Scientist: The target is a DUF2789 domain-containing protein from Pseudomonadota: MQNHLRTLPELFAQLGLDETPEEFVRRHAPLAPDVALEEAPFWSDAQKAFLATELARDADWAILIDRLDARLRDAPDLPMH

The starting antibody Fv, with heavy (HC) and light (LC) chains each numbered sequentially, is: VH: QVQLVQSGAEVKKPGSSVKVSCKASGGSFSSHIISWVRQAPGQGLEWMGWILPLVDEINYAQKFQGRVIITADESSNTAYMELNSLKSEDTAVYYCAKKFRKYVIVGGYSYRKREVIWGQGTMVTVSS VL: DIVLTQTPLSLPVSLGDQASISCRSSQSLDSSYGQTNLHWYLQKPGQSPKLLIYKASNRASGVPDRFSGSGSGTDFTLKISRVEAEDLGVYFCSQDLPHSPITFGAGTKLELK

This is the structural model for those sequences.
């Protein structure tokens, strides 16, 4: 059994989102290059705070948040490892 | 385009306080860490603390705990560092630095670029 | 606090030389997904520091490809393939692990012989 790495569905559960990552990206892409992900208008205040804290501190969710950010800008996903 | 402009140099007596400002222009303010770092003449860099304004989260280096107060005013995009009970050893250039991420697409691939922008520095001289 | 030890503290060079600077951490700087929270700054005389390398090996915006960073865990190296006059100054490594105070190495002064 591999050591656990977090997944995008787990990030969505942490954010309280019911939709799949694919559905979310379809609904909200593209995010403009000059808009920070955590400042996008579709987040609640609690979601913004979580995203901002994880990104600013390079915490456990930061890489997955960066992958979501890339997908929202219609860019290819960066490989994990 | 992103800039941090700090308040001017100050000369202080021992036992007094100094408050240095750091105004950000261009780009976001609230969702980025603003750090304060000092450099005594001819010496290395010493981190003092940081603030994340969006959630008002503040962390101080242990050496400065109880003497430093870091704040931010989101309406003016300005961070402040106040250092109390000044001693001659506090003579230094005081910098603010803003850490953020810039998303860049190159050749069809997305990249995360760390950006760190520093203010010009504020010389604080403590002498009797 | 995490201690960063740089060697050498002074590195005299001639223009065109290769230069190599080491940074050793008192504990691992690795983070999830193979990322490493070790960064390099250059401070030229009379200037603020500028980010040079982030996450051990990624060049910051505008940094020439003669600069390269390597390493993981506790051992890191910054290399300059051919030193130019504009490269002179003090190089600092820095770490910003999410649950630790930010720390810096003491610096390496790159200077002409």
């Amino acid at each position: 059994m591999q050591n656990h790495l977090r997944t995008l569905p787990e990030l969505f559960a942490q954010l309280g989102l019911d939709e799949t990552p694919e559905e979310f990206v379809r609904r909200h892409a593209p995010l403009a290059p000059d808009v920070a992900l955590e400042e996008a208008p579709f987040w609640s205040d609690a979601q913004k705070a979580f995203l901002a804290t994880e990104l600013a501190r390079d915490a456990d969710w930061a890489i997955l948040i960066d992958r979501l950010d890339a997908r929202l800008r219609d860019a290819p996903d960066l490989p994990m490892h | 385009q992103v800039q941090l402009v700090q308040s001017g140099a100050e000369v202080k007596k021992p036992g007094s306080s100094v408050k240095v400002s750091c105004k950000a222009s261009g780009g976001s303010f609230s969702s980025h860490i603003i750090s304060w770092v000092r450099q005594a003449p001819g010496q290395g860099l010493e981190w003092m603390g940081w603030i994340l304004p969006l959630v008002d989260e503040i962390n101080y280096a242990q050496k400065f705990q109880g003497r430093v107060i870091i704040t931010a005013d989101e309406s003016s995009n300005t961070a402040y560092m106040e250092l109390n009970s000044l001693k001659s050893e506090d003579t230094a250039v005081y910098y603010c630095a803003k850490k953020f991420r810039k998303y860049v697409i190159v050749g069809g691939y997305s990249y995360r670029k760390r950006e760190v922008i520093w203010g010009q520095g504020t010389m604080v001289t403590v002498s009797s | 606090d995490i201690v960063l030890t740089q060697t050498p503290l002074s590195l005299p060079v001639s223009l065109g030389d290769q230069a190599s600077i080491s940074c050793r951490s008192s504990q691992s700087l690795d983070s999830s997904y193979g990322q490493t929270n070790l960064h390099w700054y250059l401070q030229k005389p009379g200037q603020s520091p500028k980010l040079l390398i982030y996450k051990a090996s990624n060049r910051a915006s505008g940094v020439p490809d003669r600069f390269s960073g390597s390493g993981s865990g506790t051992d890191f190296t910054l290399k300059i393939s051919r030193v130019e006059a504009e490269d002179l100054g003090v190089y600092f490594c820095s770490q910003d692990l999410p649950h630790s105070p930010i720390t810096f190495g003491a610096g390496t002064k790159l200077e002409l012989k």

Colleague: All structures and binding effects here are computed predictions, not measurements.

Scientist: HC Ile105, in CDR-H3, has no stable target contact. Does I105V make the binder stick better?

Colleague: No, predicted binding stays roughly where it was. Valine makes no stable contact either, and HC Tyr109 leaves target Pro76 at no evident cost.

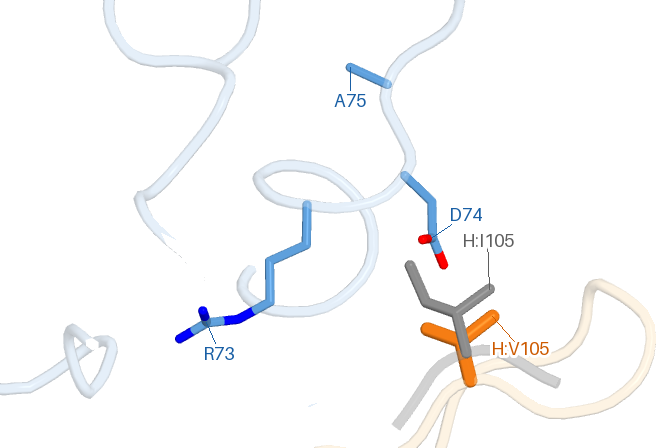
HC I105V near target Arg73, Asp74 and Ala75, with the old side chain gray, the new orange and target residues blue. In every panel, a dashed line is a polar contact in that particular model; some don't hold up in repeat predictions, and the text doesn't count them.

Scientist: HC Arg112 forms salt bridges with target Asp66 and Asp69 but sits near Arg73, while LC Ser32 grazes target Asp60 and Ile63. How does HC R112Y with LC S32D fare against the parent sequence?

Colleague: About equally, as modelled. HC Tyr112 packs against both aspartates and hydrogen-bonds to target Asp69, perhaps offsetting the lost bridges. LC Asp32 meets target His4.

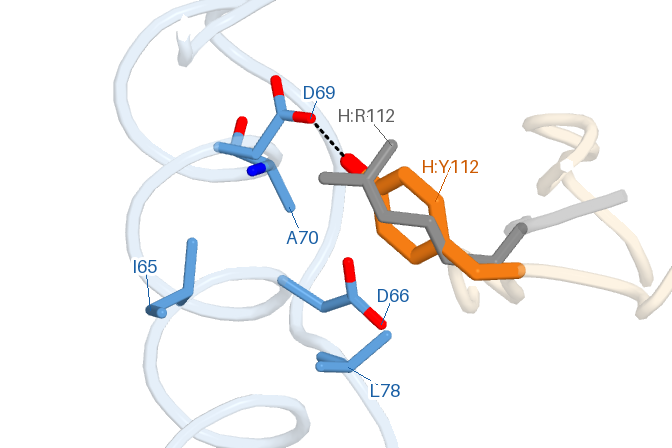
HC R112Y with target Asp66, Asp69, Ala70 and Leu78.

Scientist: HC Leu52, in CDR-H2, rests on target Thr53 and Ala56. Is HC L52Y with R112Y likely to strengthen binding?

Colleague: No, the pair is predicted to weaken it. Tyr52 hydrogen-bonds to target Thr53, but the pose shifts, Tyr112 meets target Ala36 and Arg73, and HC Ile33 and Lys99 lose target Ala56. The ring at 52 may be too bulky, though its effect isn't isolated.

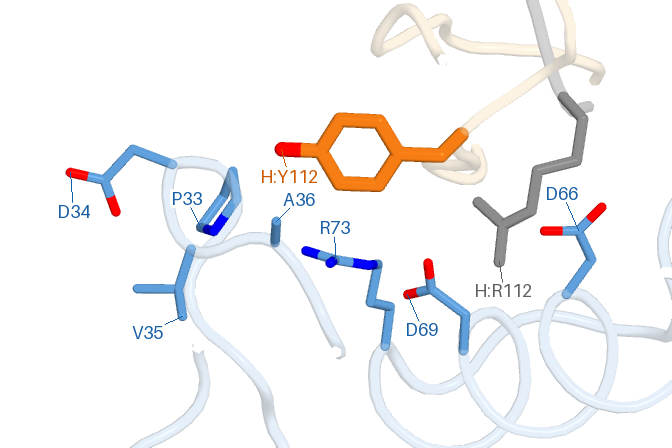
HC R112Y with target Ala36, Asp66, Asp69 and Arg73.

Scientist: HC Gly108 brushes target Pro76. Does G108K improve binding?

Colleague: No, computed binding hardly moves. Lysine only skims target Ala75 and Pro76, which offer no charge to pair with.

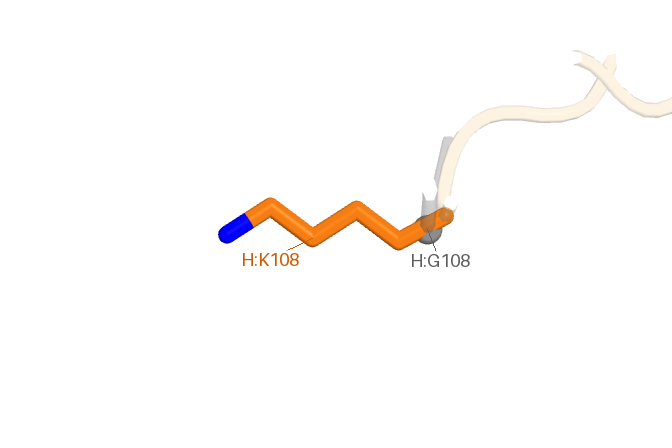
HC G108K, with no target residue close enough to draw.

Scientist: HC Ser31 hydrogen-bonds to target Glu38 and Glu39, and HC Tyr103 lies against target Arg73 and Ala75. How does S31K with Y103F fare?

Colleague: About equally, by prediction. Lys31 forms salt bridges with both glutamates, and Phe103 contacts target Asp69 and Arg73. Hydrogen bonds lost from HC Ser28 and Lys99 may cancel any gain.

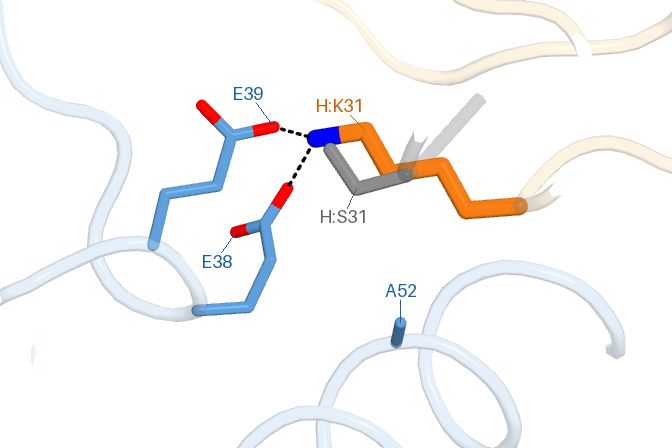
HC S31K with target Glu38, Glu39 and Ala52.

Scientist: LC Tyr33 contacts target Leu5, Ile63 and the Arg6 backbone; LC Gly34 has no regular partner. Is Y33N with G34N likely to strengthen binding?

Colleague: No, it is predicted to be neutral. Asn33 keeps only target Ile63, suggesting the ring is dispensable in this pose. Asn34 stays unengaged.

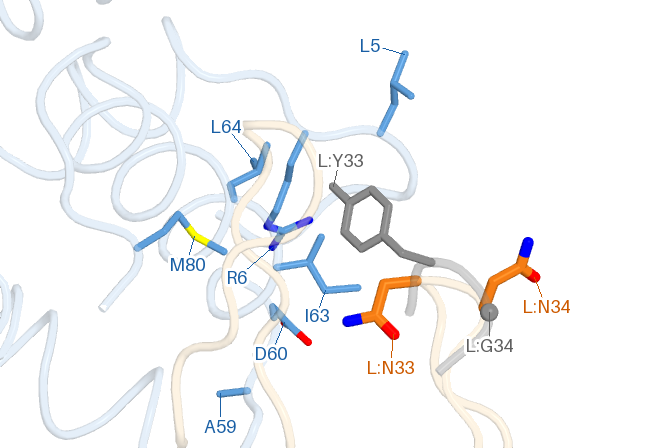
LC Y33N and G34N with target Leu5, Arg6, Asp60 and Ile63.

Scientist: HC Ser110 hydrogen-bonds to the backbone of target Pro76. Does S110V tighten binding?

Colleague: No, modelled binding is similar. Valine lacks the hydroxyl and just grazes target Ala75, while HC Arg112 loses its bridge to target Asp69. Neither bond seems decisive here.

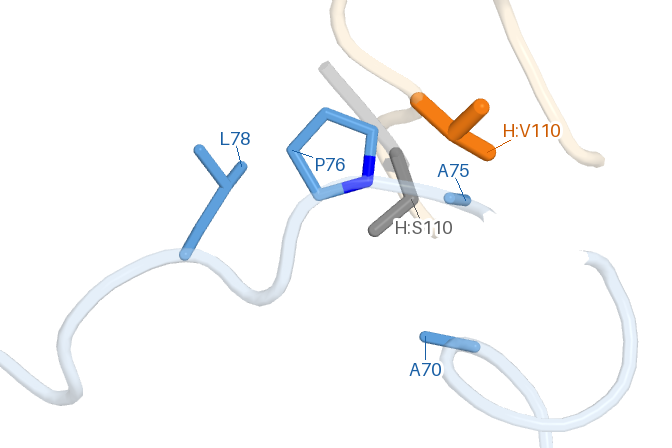
HC S110V with target Ala70, Ala75, Pro76 and Leu78.

Scientist: How does LC S32P fare, replacing the serine that skims target Asp60 and Ile63?

Colleague: About equally, as computed. Proline finds no lasting contact and LC Tyr33 loses its bond to target Arg6, which again looks expendable.

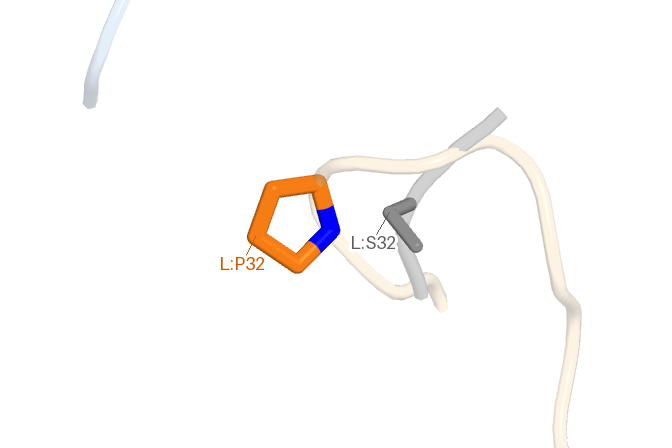
LC S32P, with the old binder overlaid on the new pose and no target residue within drawing range.

Scientist: Returning to HC Tyr103, against target Arg73 and Ala75, and the unengaged HC Ile105, is Y103I with I105S likely to help?

Colleague: No, the prediction is neutral. Ile103 retains target Arg73, which may suffice in this pose, and Ser105 has no partner. The parent sequence remains the starting design.

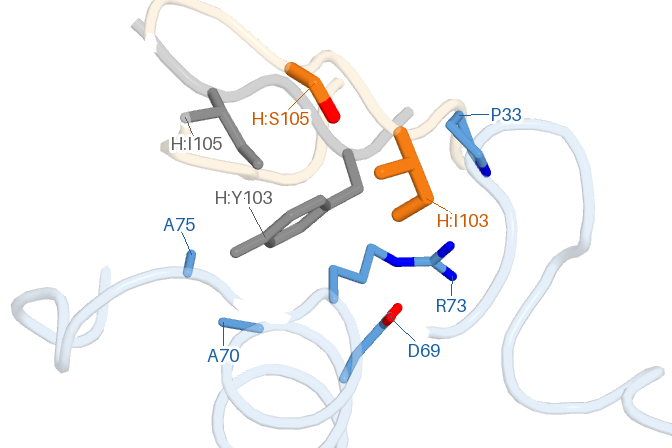
HC Y103I and I105S with target Asp69, Arg73 and Ala75.

Scientist: LC Asn37, in CDR-L1, scarcely reaches target Asp58. Does N37Y make the binder stick better?

Colleague: Yes, it improves predicted binding and joins the parent sequence. Tyrosine lies against target Ala59 and hydrogen-bonds to Asp60's backbone and side chain, so its longer reach probably anchors this loop. The pose shifts, bringing HC Glu57 to target Thr53 and HC Lys99 to target Arg57.

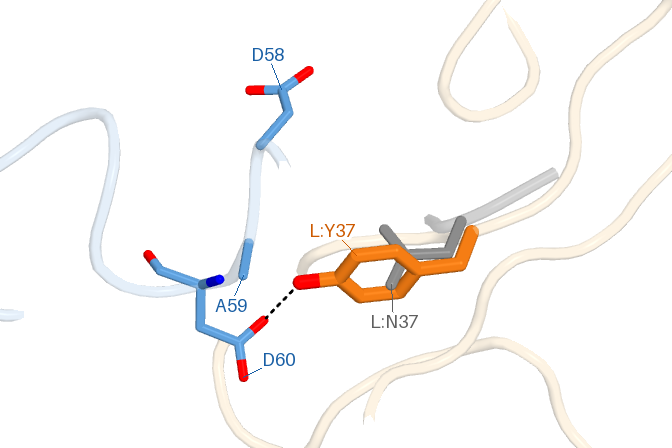
LC N37Y with target Asp58, Ala59 and Asp60, the old binder overlaid on the new pose.

Scientist: HC Tyr103 now hydrogen-bonds to target Asp69, while HC Tyr111 has no stable contact. How does Y103D with Y111R fare?

Colleague: Worse, as modelled. Asp103 puts negative charge beside target Asp69, and Arg111 finds no partner. Repulsion is a plausible cause, though the mutations aren't separated.

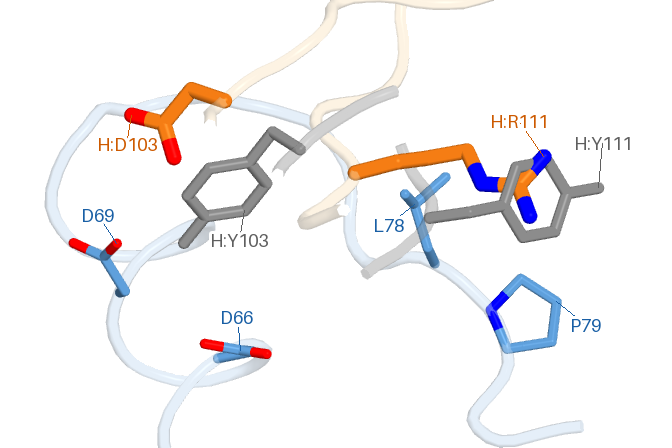
HC Y103D and Y111R with target Asp66, Asp69, Leu78 and Pro79.

Scientist: HC Ser110 has no lasting contact in this pose. Is S110D likely to strengthen binding?

Colleague: No, it is expected to be neutral. Aspartate only brushes target Pro79, probably too peripheral to matter.

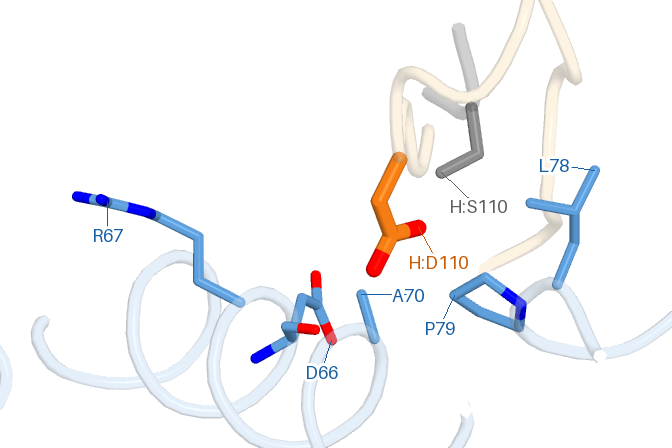
HC S110D with target Arg67, Leu78 and Pro79.

Scientist: HC Ile33 rests on target Ala56 and Arg57, HC Glu57 bonds to target Thr53 and Arg57, and LC Gln35 contacts target Asp60. Do HC I33V, HC E57R and LC Q35R improve binding?

Colleague: No, predicted binding is far worse. The binder cannot be placed reliably, so contacts can't explain it. Turning target Arg57's salt-bridge partner into another arginine could cause repulsion, but any of the three may contribute.

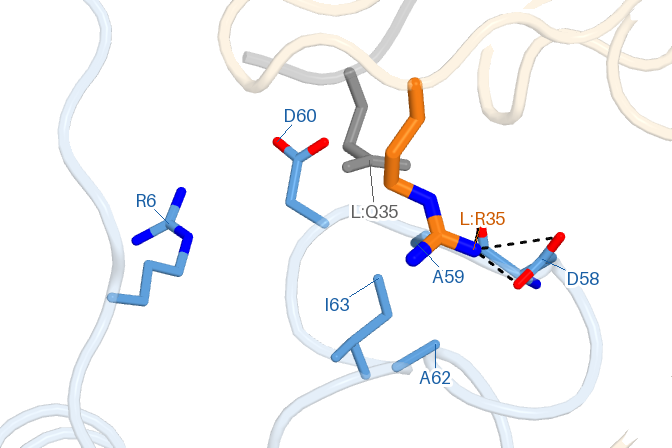
LC Q35R with target Arg6, Asp58, Asp60 and Ile63.

Scientist: LC Ser31 hydrogen-bonds to target Asp60, which LC Gln35 also touches. How does S31N with Q35V fare?

Colleague: Better, by prediction, and both enter the parent sequence. Asn31 only grazes the target, while Val35 packs against target Ile63 and His81. The pose shifts, and HC Arg101 bonds to target Leu55's backbone. Nonpolar packing may help, but neither mutation earns sole credit.

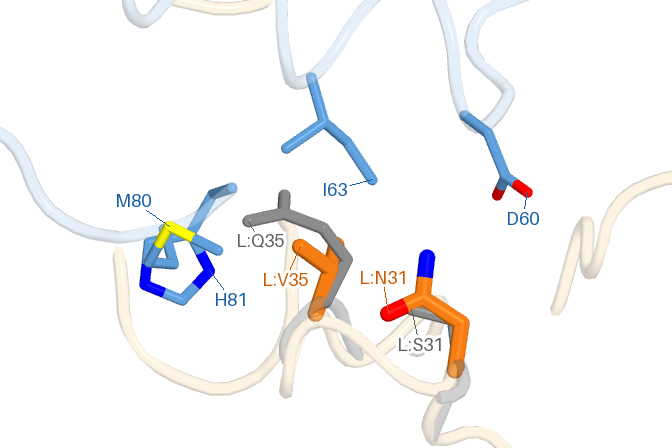
LC Q35V and S31N with target Asp60, Ile63 and His81, the old binder overlaid on the new pose.

Scientist: HC Tyr103 now touches target Ala36 and hydrogen-bonds to Asp69, Arg73 and the Leu37 backbone. HC Arg114 pairs with target Asp58. Is Y103I with R114N likely to strengthen binding?

Colleague: No, it is predicted to weaken it. Ile103 keeps only target Ala36, Asn114 loses the salt bridge, and HC Arg101 leaves target Leu55. Y103I is tolerated in the earlier pose, so tyrosine may matter more now, though R114N could contribute.

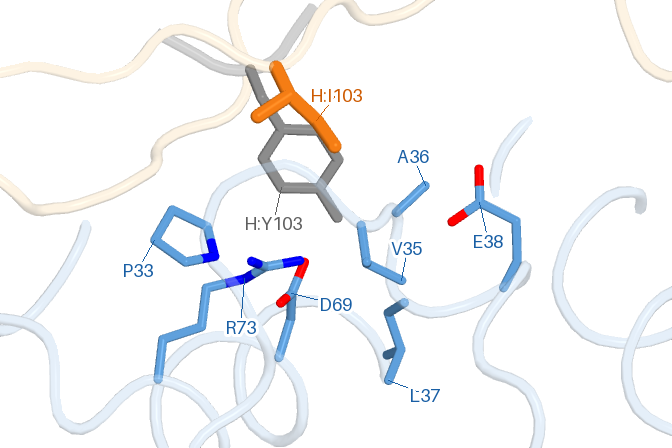
HC Y103I with target Ala36, Leu37, Asp69 and Arg73.

Scientist: HC Ser31 now skims target Ala52 and Ala56, HC His32 is unengaged, and HC Arg114 still pairs with target Asp58. Do S31K, H32S and R114L make the binder stick better?

Colleague: Yes, computed binding improves, and all three are kept. Lys31 forms a salt bridge with target Glu39 and touches Ala52. Ser32 has no partner, and Leu114 only grazes target Asp58, against which HC Lys99 now packs. The new charge pair may help, but the earlier variant containing S31K is neutral, so pose or accompanying mutations probably matter.

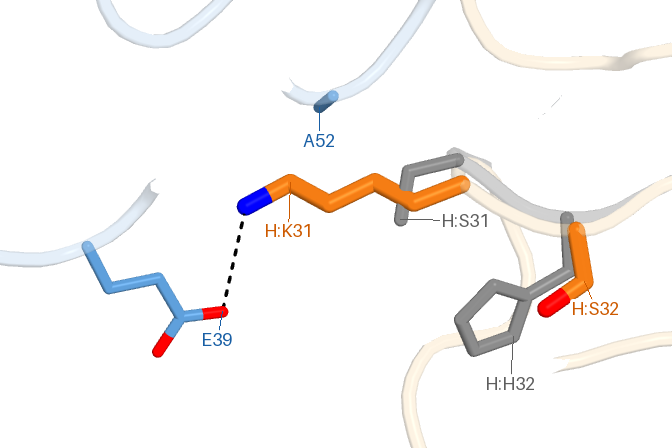
HC S31K and H32S with target Glu39 and Ala52.

Scientist: Which design is best overall?

Colleague: The one carrying HC S31K, H32S and R114L with LC S31N, Q35V and N37Y. It is predicted to bind far better than the start, with a confidently modelled interface: VH: QVQLVQSGAEVKKPGSSVKVSCKASGGSFSKSIISWVRQAPGQGLEWMGWILPLVDEINYAQKFQGRVIITADESSNTAYMELNSLKSEDTAVYYCAKKFRKYVIVGGYSYRKLEVIWGQGTMVTVSS VL: DIVLTQTPLSLPVSLGDQASISCRSSQSLDNSYGVTYLHWYLQKPGQSPKLLIYKASNRASGVPDRFSGSGSGTDFTLKISRVEAEDLGVYFCSQDLPHSPITFGAGTKLELK

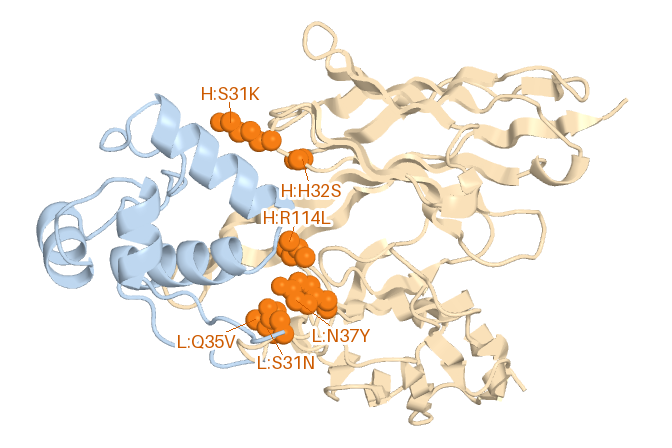
The final complex, with the target pale blue, the binder pale orange and side chains that differ from the start as orange spheres.

Scientist: What does this target want from a binder?

Colleague: The predictions favor positive side chains facing its acids: HC Lys31 at target Glu39, HC Lys99 and LC Lys55 at target Asp58, HC Arg101 at target Asp58 and Asp66, and HC Arg112 at target Glu38, Asp66 and Asp69. Conversely, acidic HC Glu57 suits target Arg57.

They also favor hydrogen-bonding tyrosines at LC 37, which ends up on target Asp58's backbone, and HC 103, by target Asp69 and Arg73. Modest nonpolar side chains fit at HC 33 and 52 against target Ala56, and at LC 35 against target Ile63. Mutations at HC 105, 108 and 110 offer little.

Judging from combined mutations only, the predictions disfavor extra bulk at HC 52, arginine at HC 57, an acid at HC 103, and removing that tyrosine once it is fully engaged.